Interviewer: How does an antibody grip a surface where greasy side chains lie among charged groups and bare backbone? Burying the first is favorable, but covering the others without a polar partner has a cost. Our target is a response regulator receiver protein from Pseudodesulfovibrio.

Its sequence is: MLIVIASPRSQQLGTFLAQLKRLKGCELVFAPTASATLEIVRTGAPAFAIIDEGLPDADPLKLVTDIMMVNAMVNTAVVSPLTDEEFHEASEGLGILAAIPPTPDEEDGKRIAEIFSRFV

The starting antibody Fv is: VH: QVQLVQSGAEVKKPGSSVKVSCKASGGTFSDYVISWVRQAPGQGLEYLGWIKPSIGNAKYNEKFKGRVTITADKSTSTAYMELSSLRSEDTAVYYCARGSNEDGDIFGLDYWGQGTMVTVSS VL: DVVMTQSPLSLPVTLGQPASISCRSSQSVQDYSGENYLYWFQQRPGQSPRRLIYKASNRASGVPDRFSGSGSGTDFTLKISRVEAEDVGVYYCMQAYPLLWTFGQGTKLEIK

Backbone model:
Amino acid sequence: MLIVIASPRSQQLGTFLAQLKRLKGCELVFAPTASATLEIVRTGAPAFAIIDEGLPDADPLKLVTDIMMVNAMVNTAVVSPLTDEEFHEASEGLGILAAIPPTPDEEDGKRIAEIFSRFV
Amino acid sequence: QVQLVQSGAEVKKPGSSVKVSCKASGGTFSDYVISWVRQAPGQGLEYLGWIKPSIGNAKYNEKFKGRVTITADKSTSTAYMELSSLRSEDTAVYYCARGSNEDGDIFGLDYWGQGTMVTVSS
Amino acid sequence: DVVMTQSPLSLPVTLGQPASISCRSSQSVQDYSGENYLYWFQQRPGQSPRRLIYKASNRASGVPDRFSGSGSGTDFTLKISRVEAEDVGVYYCMQAYPLLWTFGQGTKLEIK
């Protein structure tokens, strides 16, 4: 299965991403911009996309919206500093599977991997 | 191939609710967005909202937010639209629609149900 | 809310002549990759709507090649190269970006 990592800082996510690589048949593809992410969604039909903050060309929730327009079967998780309540309100209707804290650790990686395993 | 079959016509009193069903056949139900659109007699098309059945999220036209609820049951391949606090201006034909994965356009409203007439009269 | 404005609202046409319908959106319907989420539908009398054009310029399966769509961003056009009797009905544009769908008012095409 293909997971797109939309992030300007993927080297800083190593501990978190290592847990995702434990998913059966998992392949990570990295995109440093929203434009690159959308091209991968269009051509590669990934199962999941992880949307980090700080992309130079998009707000994360806007990119989630655009991913849905290209392929609604792609499931998303978003890095956000918001509390659970704030995130739920801001992301209502977008179908985001999970929020990820801005400095995600090994435990966050295990949590996201478990959530993704339910949609394989 | 793909068919969307809707529930039958309904006559309702003001202040009540109506729930219209849309059963999909042909293809995988959760691969598509199911949309709801209405048309009052002699009027244009008006979008109500959509649901992504795979995870159950829905998005609504702000005009109807608070009165419309869209749900899906994956086990029966059926989507539902419920409109509450009915008024006479809610008298319309209600359509469900979905896109086609063949065109790579799952939001394109390729396939339309036959429509469900809902009449609200005092 | 994105507002979709069609012109004209009534379009009497002589059989065999071309027809053109304009649709303007109050905001761009274009995503980051340049894709335009603009759709055209035909509704014949007494029937459900039928998709004609998806993503501004792509003709849906089974739609005759006399129908074509063009435009980008906020301004879009549906053209019928030679109107036939079966083309009578109401034509709607619709935008679907970002995830709030809006129809134009409709253009009633009739044979004069």
């Amino acid at each position: 299965m293909l997971i797109v990592i939309a992030s300007p800082r993927s080297q800083q996510l190593g501990t978190f991403l290592a847990q995702l690589k434990r998913l059966k048949g998992c392949e990570l593809v990295f995109a440093p911009t929203a434009s690159a992410t959308l091209e991968i969604v269009r051509t590669g039909a990934p199962a999941f996309a992880i949307i980090d903050e700080g992309l130079p060309d998009a707000d994360p929730l806007k990119l989630v919206t655009d991913i849905m327009m290209v392929n609604a079967m792609v499931n998303t998780a978003v890095v956000s500093p918001l509390t659970d309540e704030e995130f739920h309100e801001a992301s209502e209707g977008l179908g985001i599977l999970a929020a990820i804290p801005p400095t995600p650790d090994e435990e966050d990686g295990k949590r996201i991997a478990e959530i993704f395993s339910r949609f394989v | 191939q793909v068919q969307l079959v809707q529930s039958g016509a309904e006559v309702k009193k003001p202040g009540s609710s109506v729930k219209v069903s849309c059963k999909a056949s042909g293809g995988t139900f959760s691969d598509y967005v199911i949309s709801w659109v209405r048309q009052a007699p002699g009027q244009g098309l008006e979008y109500l909202g959509w649901i992504k059945p795979s995870i159950g999220n829905a998005k609504y036209n702000e005009k109807f937010k608070g009165r419309v609820t869209i749900t899906a049951d994956k086990s029966t391949s059926t989507a539902y639209m419920e409109l509450s606090s009915l008024r006479s201006e809610d008298t319309a034909v209600y359509y469900c629609a979905r896109g086609s994965n063949e065109d790579g356009d799952i939001f394109g409203l390729d396939y339309w149900g036959q429509g469900t007439m809902v009449t609200v009269s005092s | 809310d994105v507002v979709m404005t069609q012109s004209p609202l009534s379009l009497p046409v002589t059989l065999g002549q071309p027809a053109s319908i304009s649709c303007r959106s109050s905001q761009s319907v274009q995503d980051y990759s340049g894709e335009n989420y603009l759709y055209w539908f035909q509704q014949r009398p007494g029937q459900s709507p039928r998709r004609l054009i998806y993503k501004a310029s792509n003709r849906a399966s089974g739609v005759p090649d006399r129908f074509s769509g063009s435009g980008s961003g906020t301004d879009f056009t549906l053209k019928i190269s030679r109107v036939e009797a079966e083309d009578v009905g109401v034509y709607y544009c619709m935008q679907a970006y970002p995830l709030l769908w809006t129809f134009g008012q409709g253009t009633k095409l009739e044979i004069k």

Designer: The structures and binding outcomes here are all predictions, with no measurements behind them. Antibody residues carry HC or LC for heavy or light chain, and unprefixed residues are the target's. Numbering runs sequentially along each chain. Each mutant is built on and compared with the reference, the best design so far.

Interviewer: Does LC p.Leu99Met, in CDR-L3, make the association less stable?

Designer: The starting design has no reliable placement on the target, so I can't assign the leucine any contacts. Yes, the predicted association becomes less stable. The mutant's placement is uncertain too, leaving no structural explanation, and the leucine stays.

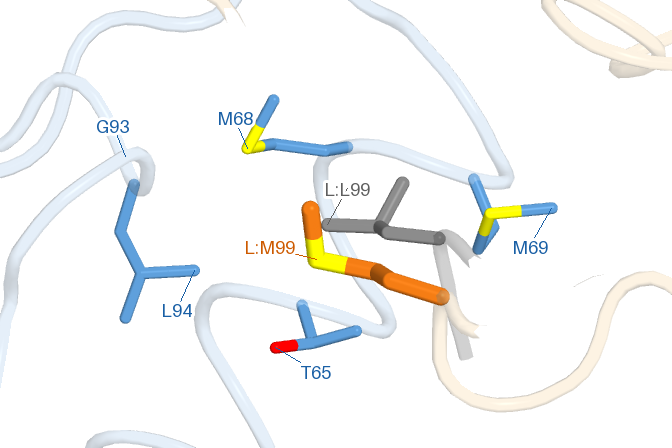
LC p.Leu99Met, with the old side chain in gray, the new one in orange, and target residues including Thr65, Met68 and Met69 in blue. These views use one predicted model apiece and draw its polar contacts as dashes; the description keeps to bonds found in a majority of the models.

Interviewer: Would HC p.Ile55Trp make the binder better?

Designer: This CDR-H2 isoleucine also has no assignable partners. Probably not; the prediction looks worse. No dependable complex emerges to show why, and the reference is unchanged.

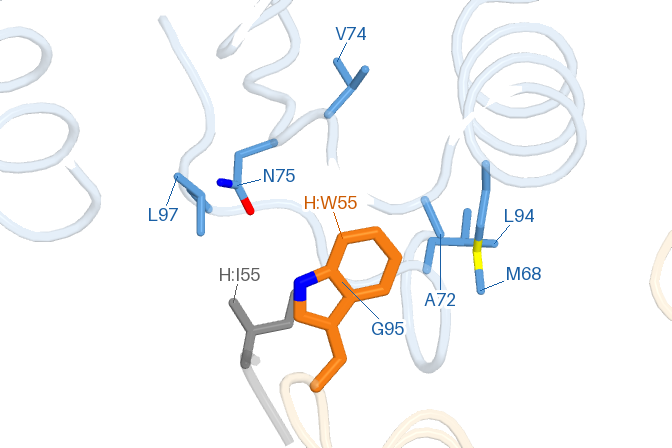
HC p.Ile55Trp near target Asn75, Gly95 and Leu97.

Interviewer: What is the expected affinity change for LC p.Tyr32Trp?

Designer: The tyrosine sits in CDR-L1, its contacts likewise unknown. An increase is expected. The antibody now takes a defined position, with the tryptophan against Leu38 on a target helix. Its larger ring plausibly offers that leucine more nonpolar surface. This mutant becomes the reference.

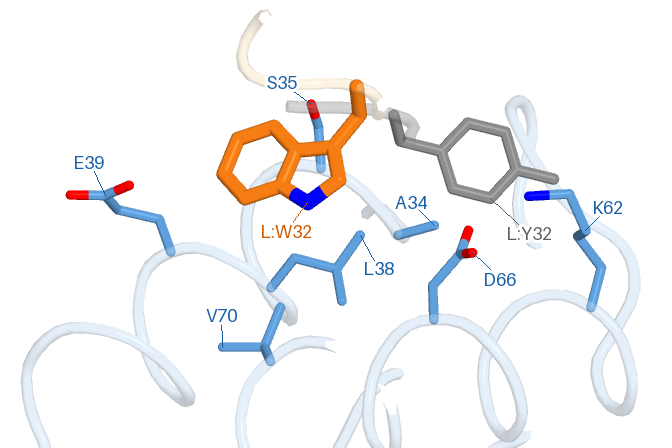
LC p.Tyr32Trp beside target Ser35, Leu38, Glu39 and Val70.

Interviewer: Is binding diminished in LC p.Trp32Phe/LC p.Pro98Gln?

Designer: The tryptophan rests on Leu38, while the CDR-L3 proline only grazes Thr65. Yes, predicted binding is greatly diminished, and the defined placement is lost. A smaller ring may cover Leu38 poorly, or removing proline may loosen the loop, but I can't separate the two. Neither is kept.

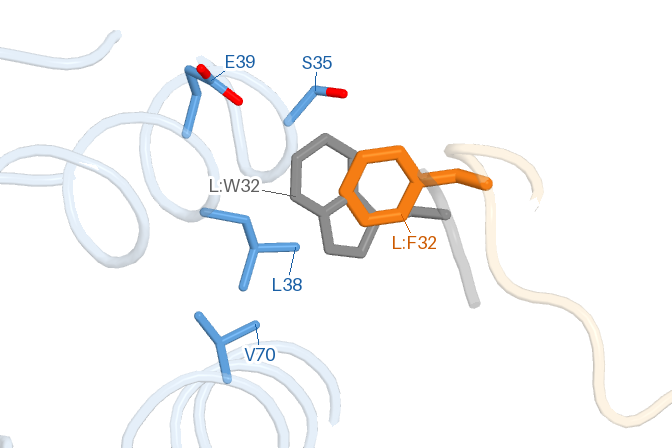
LC p.Trp32Phe overlaid on the earlier design's pose, with target Ser35, Leu38, Glu39 and Val70.

Interviewer: Does HC p.Ile55Val destabilize the association?

Designer: In the reference, that isoleucine lies against Gly95, Leu97 and Phe119. No, computed stability is about the same. Valine keeps Gly95 and Leu97 but loses Phe119, while HC Asn57 gains packing against Gly93. Those changes may offset each other. The reference keeps its isoleucine.

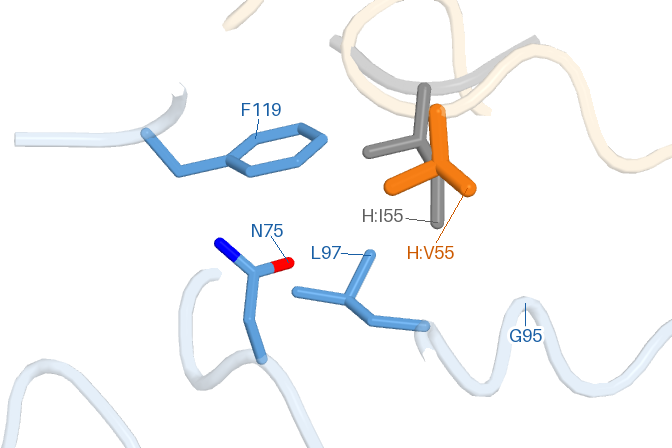
HC p.Ile55Val with target Asn75, Gly95, Leu97 and Phe119.

Interviewer: Would HC p.Ala58Thr/LC p.Leu99Tyr improve the binder?

Designer: The CDR-H2 alanine just brushes Gly93, whereas the leucine nestles against Thr65, Met68 and Met69 on a helix. Probably not; it looks far worse in the prediction, with no settled binding position. Tyrosine may be too bulky there, although the threonine could contribute. Both are dropped.

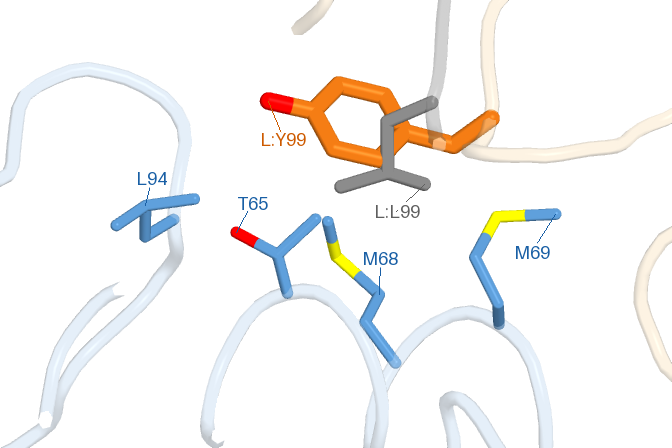
LC p.Leu99Tyr with target Thr65, Met68, Met69 and Leu94.

Interviewer: How is affinity expected to change with LC p.Tyr37Met?

Designer: This CDR-L1 tyrosine leans on Met69. A decrease is expected, and the complex becomes uncertain. Aromatic rings pair well with methionine sulfur, and a flexible chain probably can't replace that flat face. The tyrosine stays.

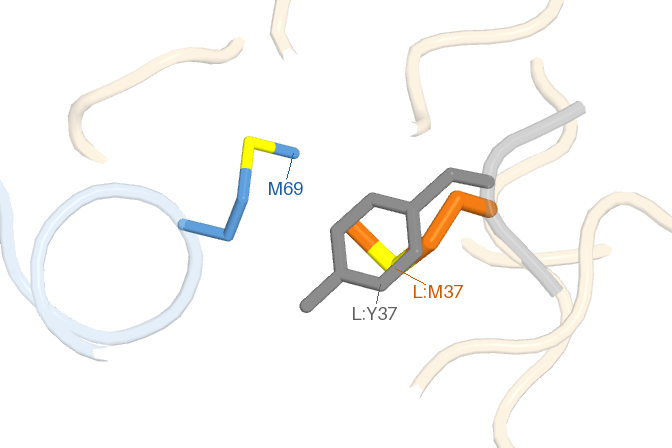
LC p.Tyr37Met beside target Met69.

Interviewer: Does HC p.Asn57Gln diminish binding?

Designer: This CDR-H2 asparagine hydrogen-bonds to the Gly93 backbone and lies against Gly95. Yes, modelled binding is diminished, and no trustworthy arrangement remains. Glutamine has the same amide, but its extra methylene may carry it past the backbone partner. Asparagine is retained.

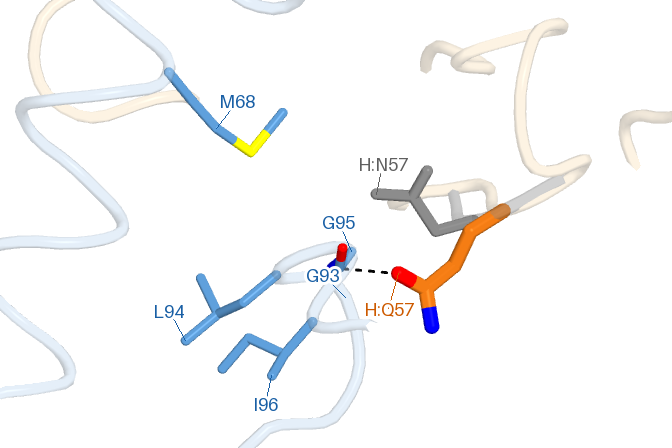
HC p.Asn57Gln near target Gly93, Leu94 and Gly95.

Interviewer: Is the association less stable with HC p.Lys52Met?

Designer: That lysine, also in CDR-H2, donates a hydrogen bond to the backbone of Ala72 in a target loop. Yes, the predicted association is much less stable, with no clear placement. Methionine has a similar shape but lacks the charged amino group, which suggests that the polar tip matters. The lysine stays.

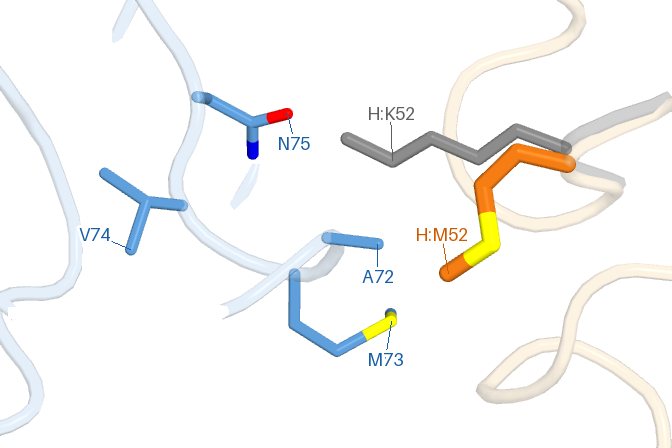
HC p.Lys52Met overlaid on the earlier design's pose, with target Ala72, Met73, Val74 and Asn75.

Interviewer: Would HC p.Ser30Trp give a better binder?

Designer: The serine, in CDR-H1, makes only glancing contact with Met73. Probably not; the computed result is far worse, and the antibody loses its defined position. So faint a contact doesn't explain that, though a bulky ring might disturb the loop. The reference stands.

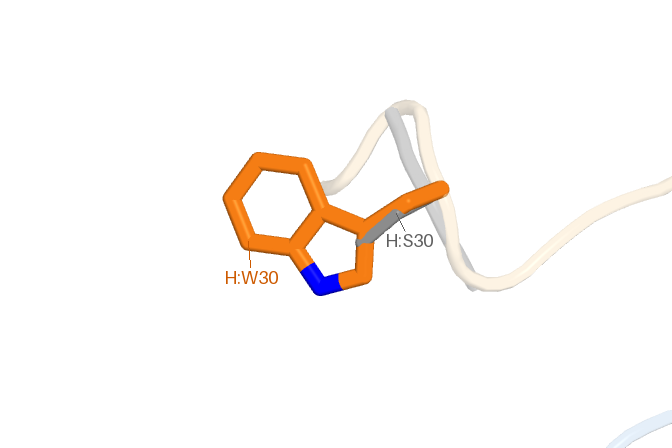
HC p.Ser30Trp, with no target residue close enough to be drawn.

Interviewer: What affinity change is expected from LC p.Leu99Asp?

Designer: The leucine covers Thr65, Met68 and Met69. A large decrease is expected, with no reliable complex. Aspartate probably both removes hydrophobic packing and puts a charge against a largely nonpolar patch. Leucine remains.

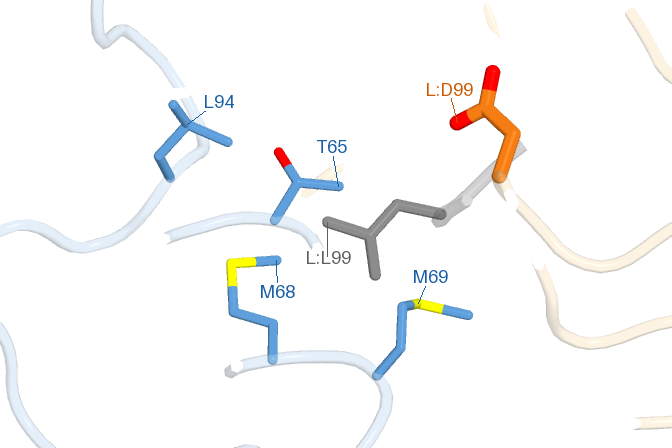
LC p.Leu99Asp with target Thr65, Met68, Met69 and Leu94.

Interviewer: Is binding diminished in HC p.Ile55Val/HC p.Lys59Ile?

Designer: Within CDR-H2, the isoleucine contacts Gly95, Leu97 and Phe119, and the lysine scarcely reaches Gly93. No, predicted binding is enhanced. Valine again gives up Phe119, and the new HC Ile59 settles against Gly93. Elsewhere, LC Tyr97 loses its hydrogen bonds to Lys62 and Asp66.

Since valine alone changes little, the gain probably comes from HC Ile59, by itself or together with the valine. A branched nonpolar side chain may fit well against glycine's exposed backbone. Both substitutions enter the reference.

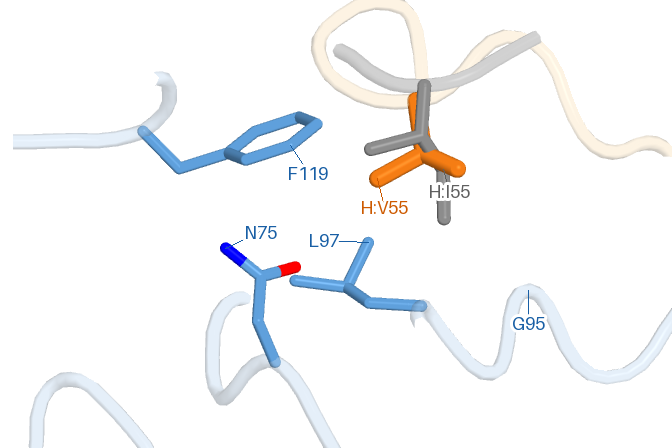
HC p.Ile55Val with target Asn75, Gly95, Leu97 and Phe119.

Interviewer: Does HC p.Val33Ile/LC p.Leu99Ala make the association less stable?

Designer: The CDR-H1 valine skims Ala72 and Met73, and the leucine still sits on Thr65, Met68 and Met69. Yes, the modelled association is far less stable, and its geometry is unresolved. Alanine likely leaves the helix patch uncovered, but crowding by the isoleucine could also matter. Neither is carried forward.

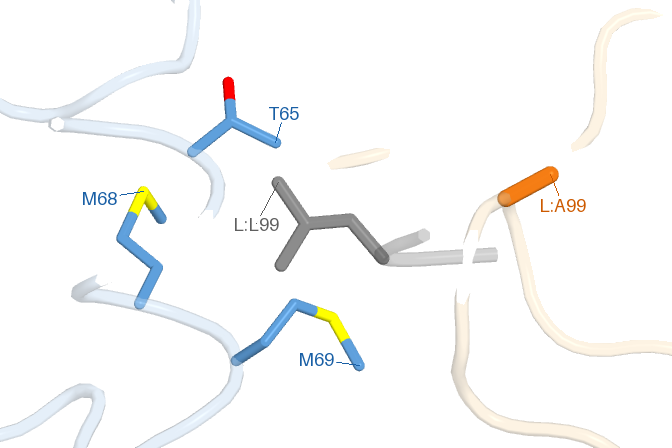
LC p.Leu99Ala overlaid on the earlier design's pose, with target Thr65, Met68 and Met69.

Interviewer: What is the expected affinity change for HC p.Ile106Tyr?

Designer: This CDR-H3 isoleucine lies against Ala72 and Met73. An increase is expected. Tyrosine keeps those partners and adds Asn71, while LC Tyr97 regains its hydrogen bonds to Lys62 and Asp66. The ring may cover the target loop more fully and help seat the light chain. This is the new reference.

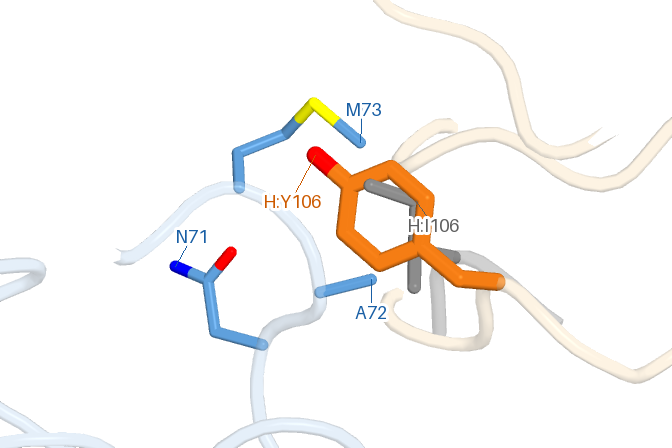
HC p.Ile106Tyr beside target Asn71, Ala72 and Met73.

Interviewer: Is binding reduced with HC p.Tyr106Leu/LC p.Asp31Trp?

Designer: The tyrosine spans Asn71, Ala72 and Met73, while the CDR-L1 aspartate has no consistent target partner. Yes, computed binding is reduced. Leucine touches the same loop residues and tryptophan adds packing against Asp66 and Met69, yet LC Tyr97 loses its hydrogen bond to Asp66. The tryptophan may shield that carboxylate from its partner, or leucine may fit less well than the ring. Neither substitution is isolated, and neither is kept.

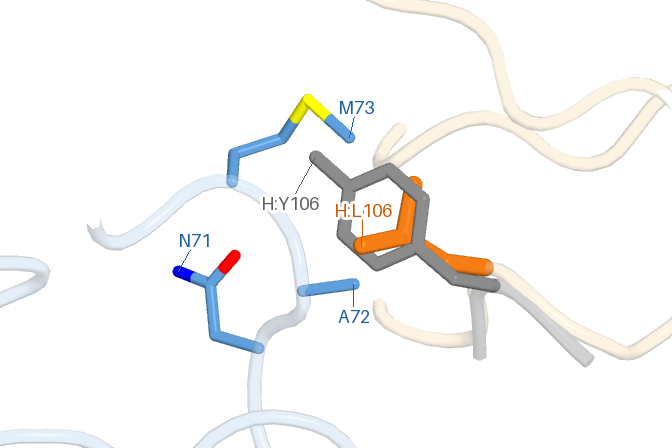
HC p.Tyr106Leu beside target Asn71, Ala72 and Met73.

Interviewer: Does HC p.Asn57Ser destabilize the association?

Designer: The asparagine hydrogen-bonds to the Gly93 backbone and rests against Gly93 and Gly95. Yes, predicted stability falls. Serine still touches Gly93 but loses the hydrogen bond and the Gly95 contact, and HC Lys52 loses a hydrogen bond to Asn75. With longer glutamine and shorter serine both worse, asparagine seems to have the reach this loop needs, and it stays.

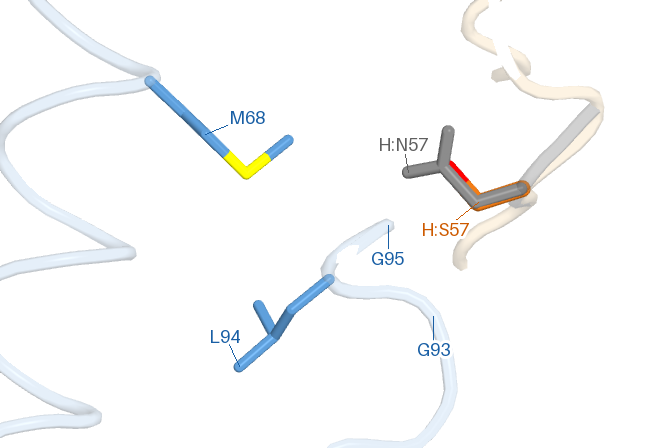
HC p.Asn57Ser near target Met68, Gly93, Leu94 and Gly95.

Interviewer: Which design is best overall?

Designer: The one carrying HC p.Ile55Val/HC p.Lys59Ile/HC p.Ile106Tyr/LC p.Tyr32Trp. It is predicted to be far better than the start, with a confidently modelled interface.

Its sequence is: VH: QVQLVQSGAEVKKPGSSVKVSCKASGGTFSDYVISWVRQAPGQGLEYLGWIKPSVGNAIYNEKFKGRVTITADKSTSTAYMELSSLRSEDTAVYYCARGSNEDGDYFGLDYWGQGTMVTVSS VL: DVVMTQSPLSLPVTLGQPASISCRSSQSVQDWSGENYLYWFQQRPGQSPRRLIYKASNRASGVPDRFSGSGSGTDFTLKISRVEAEDVGVYYCMQAYPLLWTFGQGTKLEIK

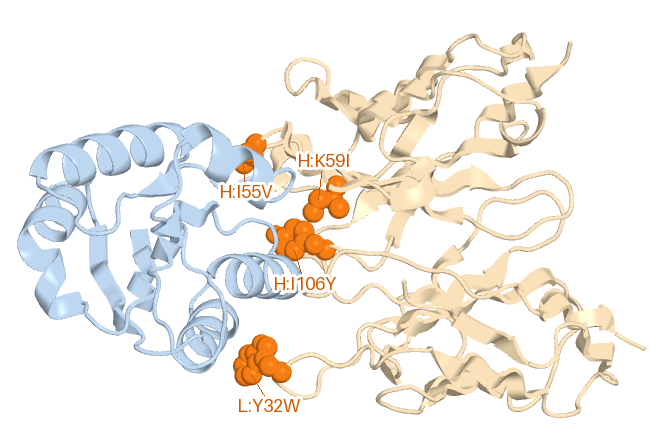
The whole final complex, with the target in pale blue, the binder in pale orange, and side chains that differ from the start as orange spheres.

Interviewer: So what does this target want from a binder?

Designer: On the helices, the predictions favor well-fitted hydrophobic cover: LC Trp32 on Leu38, the LC Tyr37 ring on Met69, and LC Leu99 across Thr65, Met68 and Met69. HC Trp50 and HC Phe107 add aromatic packing on that methionine patch, and LC Tyr97 hydrogen-bonds to Lys62 and Asp66, though no mutant alters those three positions.

Along the loops, they favor polar groups that reach the backbone, with HC Lys52 at Ala72 and HC Asn57 at Gly93. Around these sit the HC Tyr106 ring over Asn71 to Met73, HC Ile59 against Gly93, and valine or isoleucine at HC position 55 against Gly95 and Leu97.

They disfavor putting a charge at LC Leu99, and every mutant that reshapes it fares worse. They also argue against changing the length of HC Asn57, removing the amino group of HC Lys52 or the ring of LC Tyr37, and placing tryptophan at HC position 30 or 55. Extra bulk appears to pay only where the target offers a surface that fits it.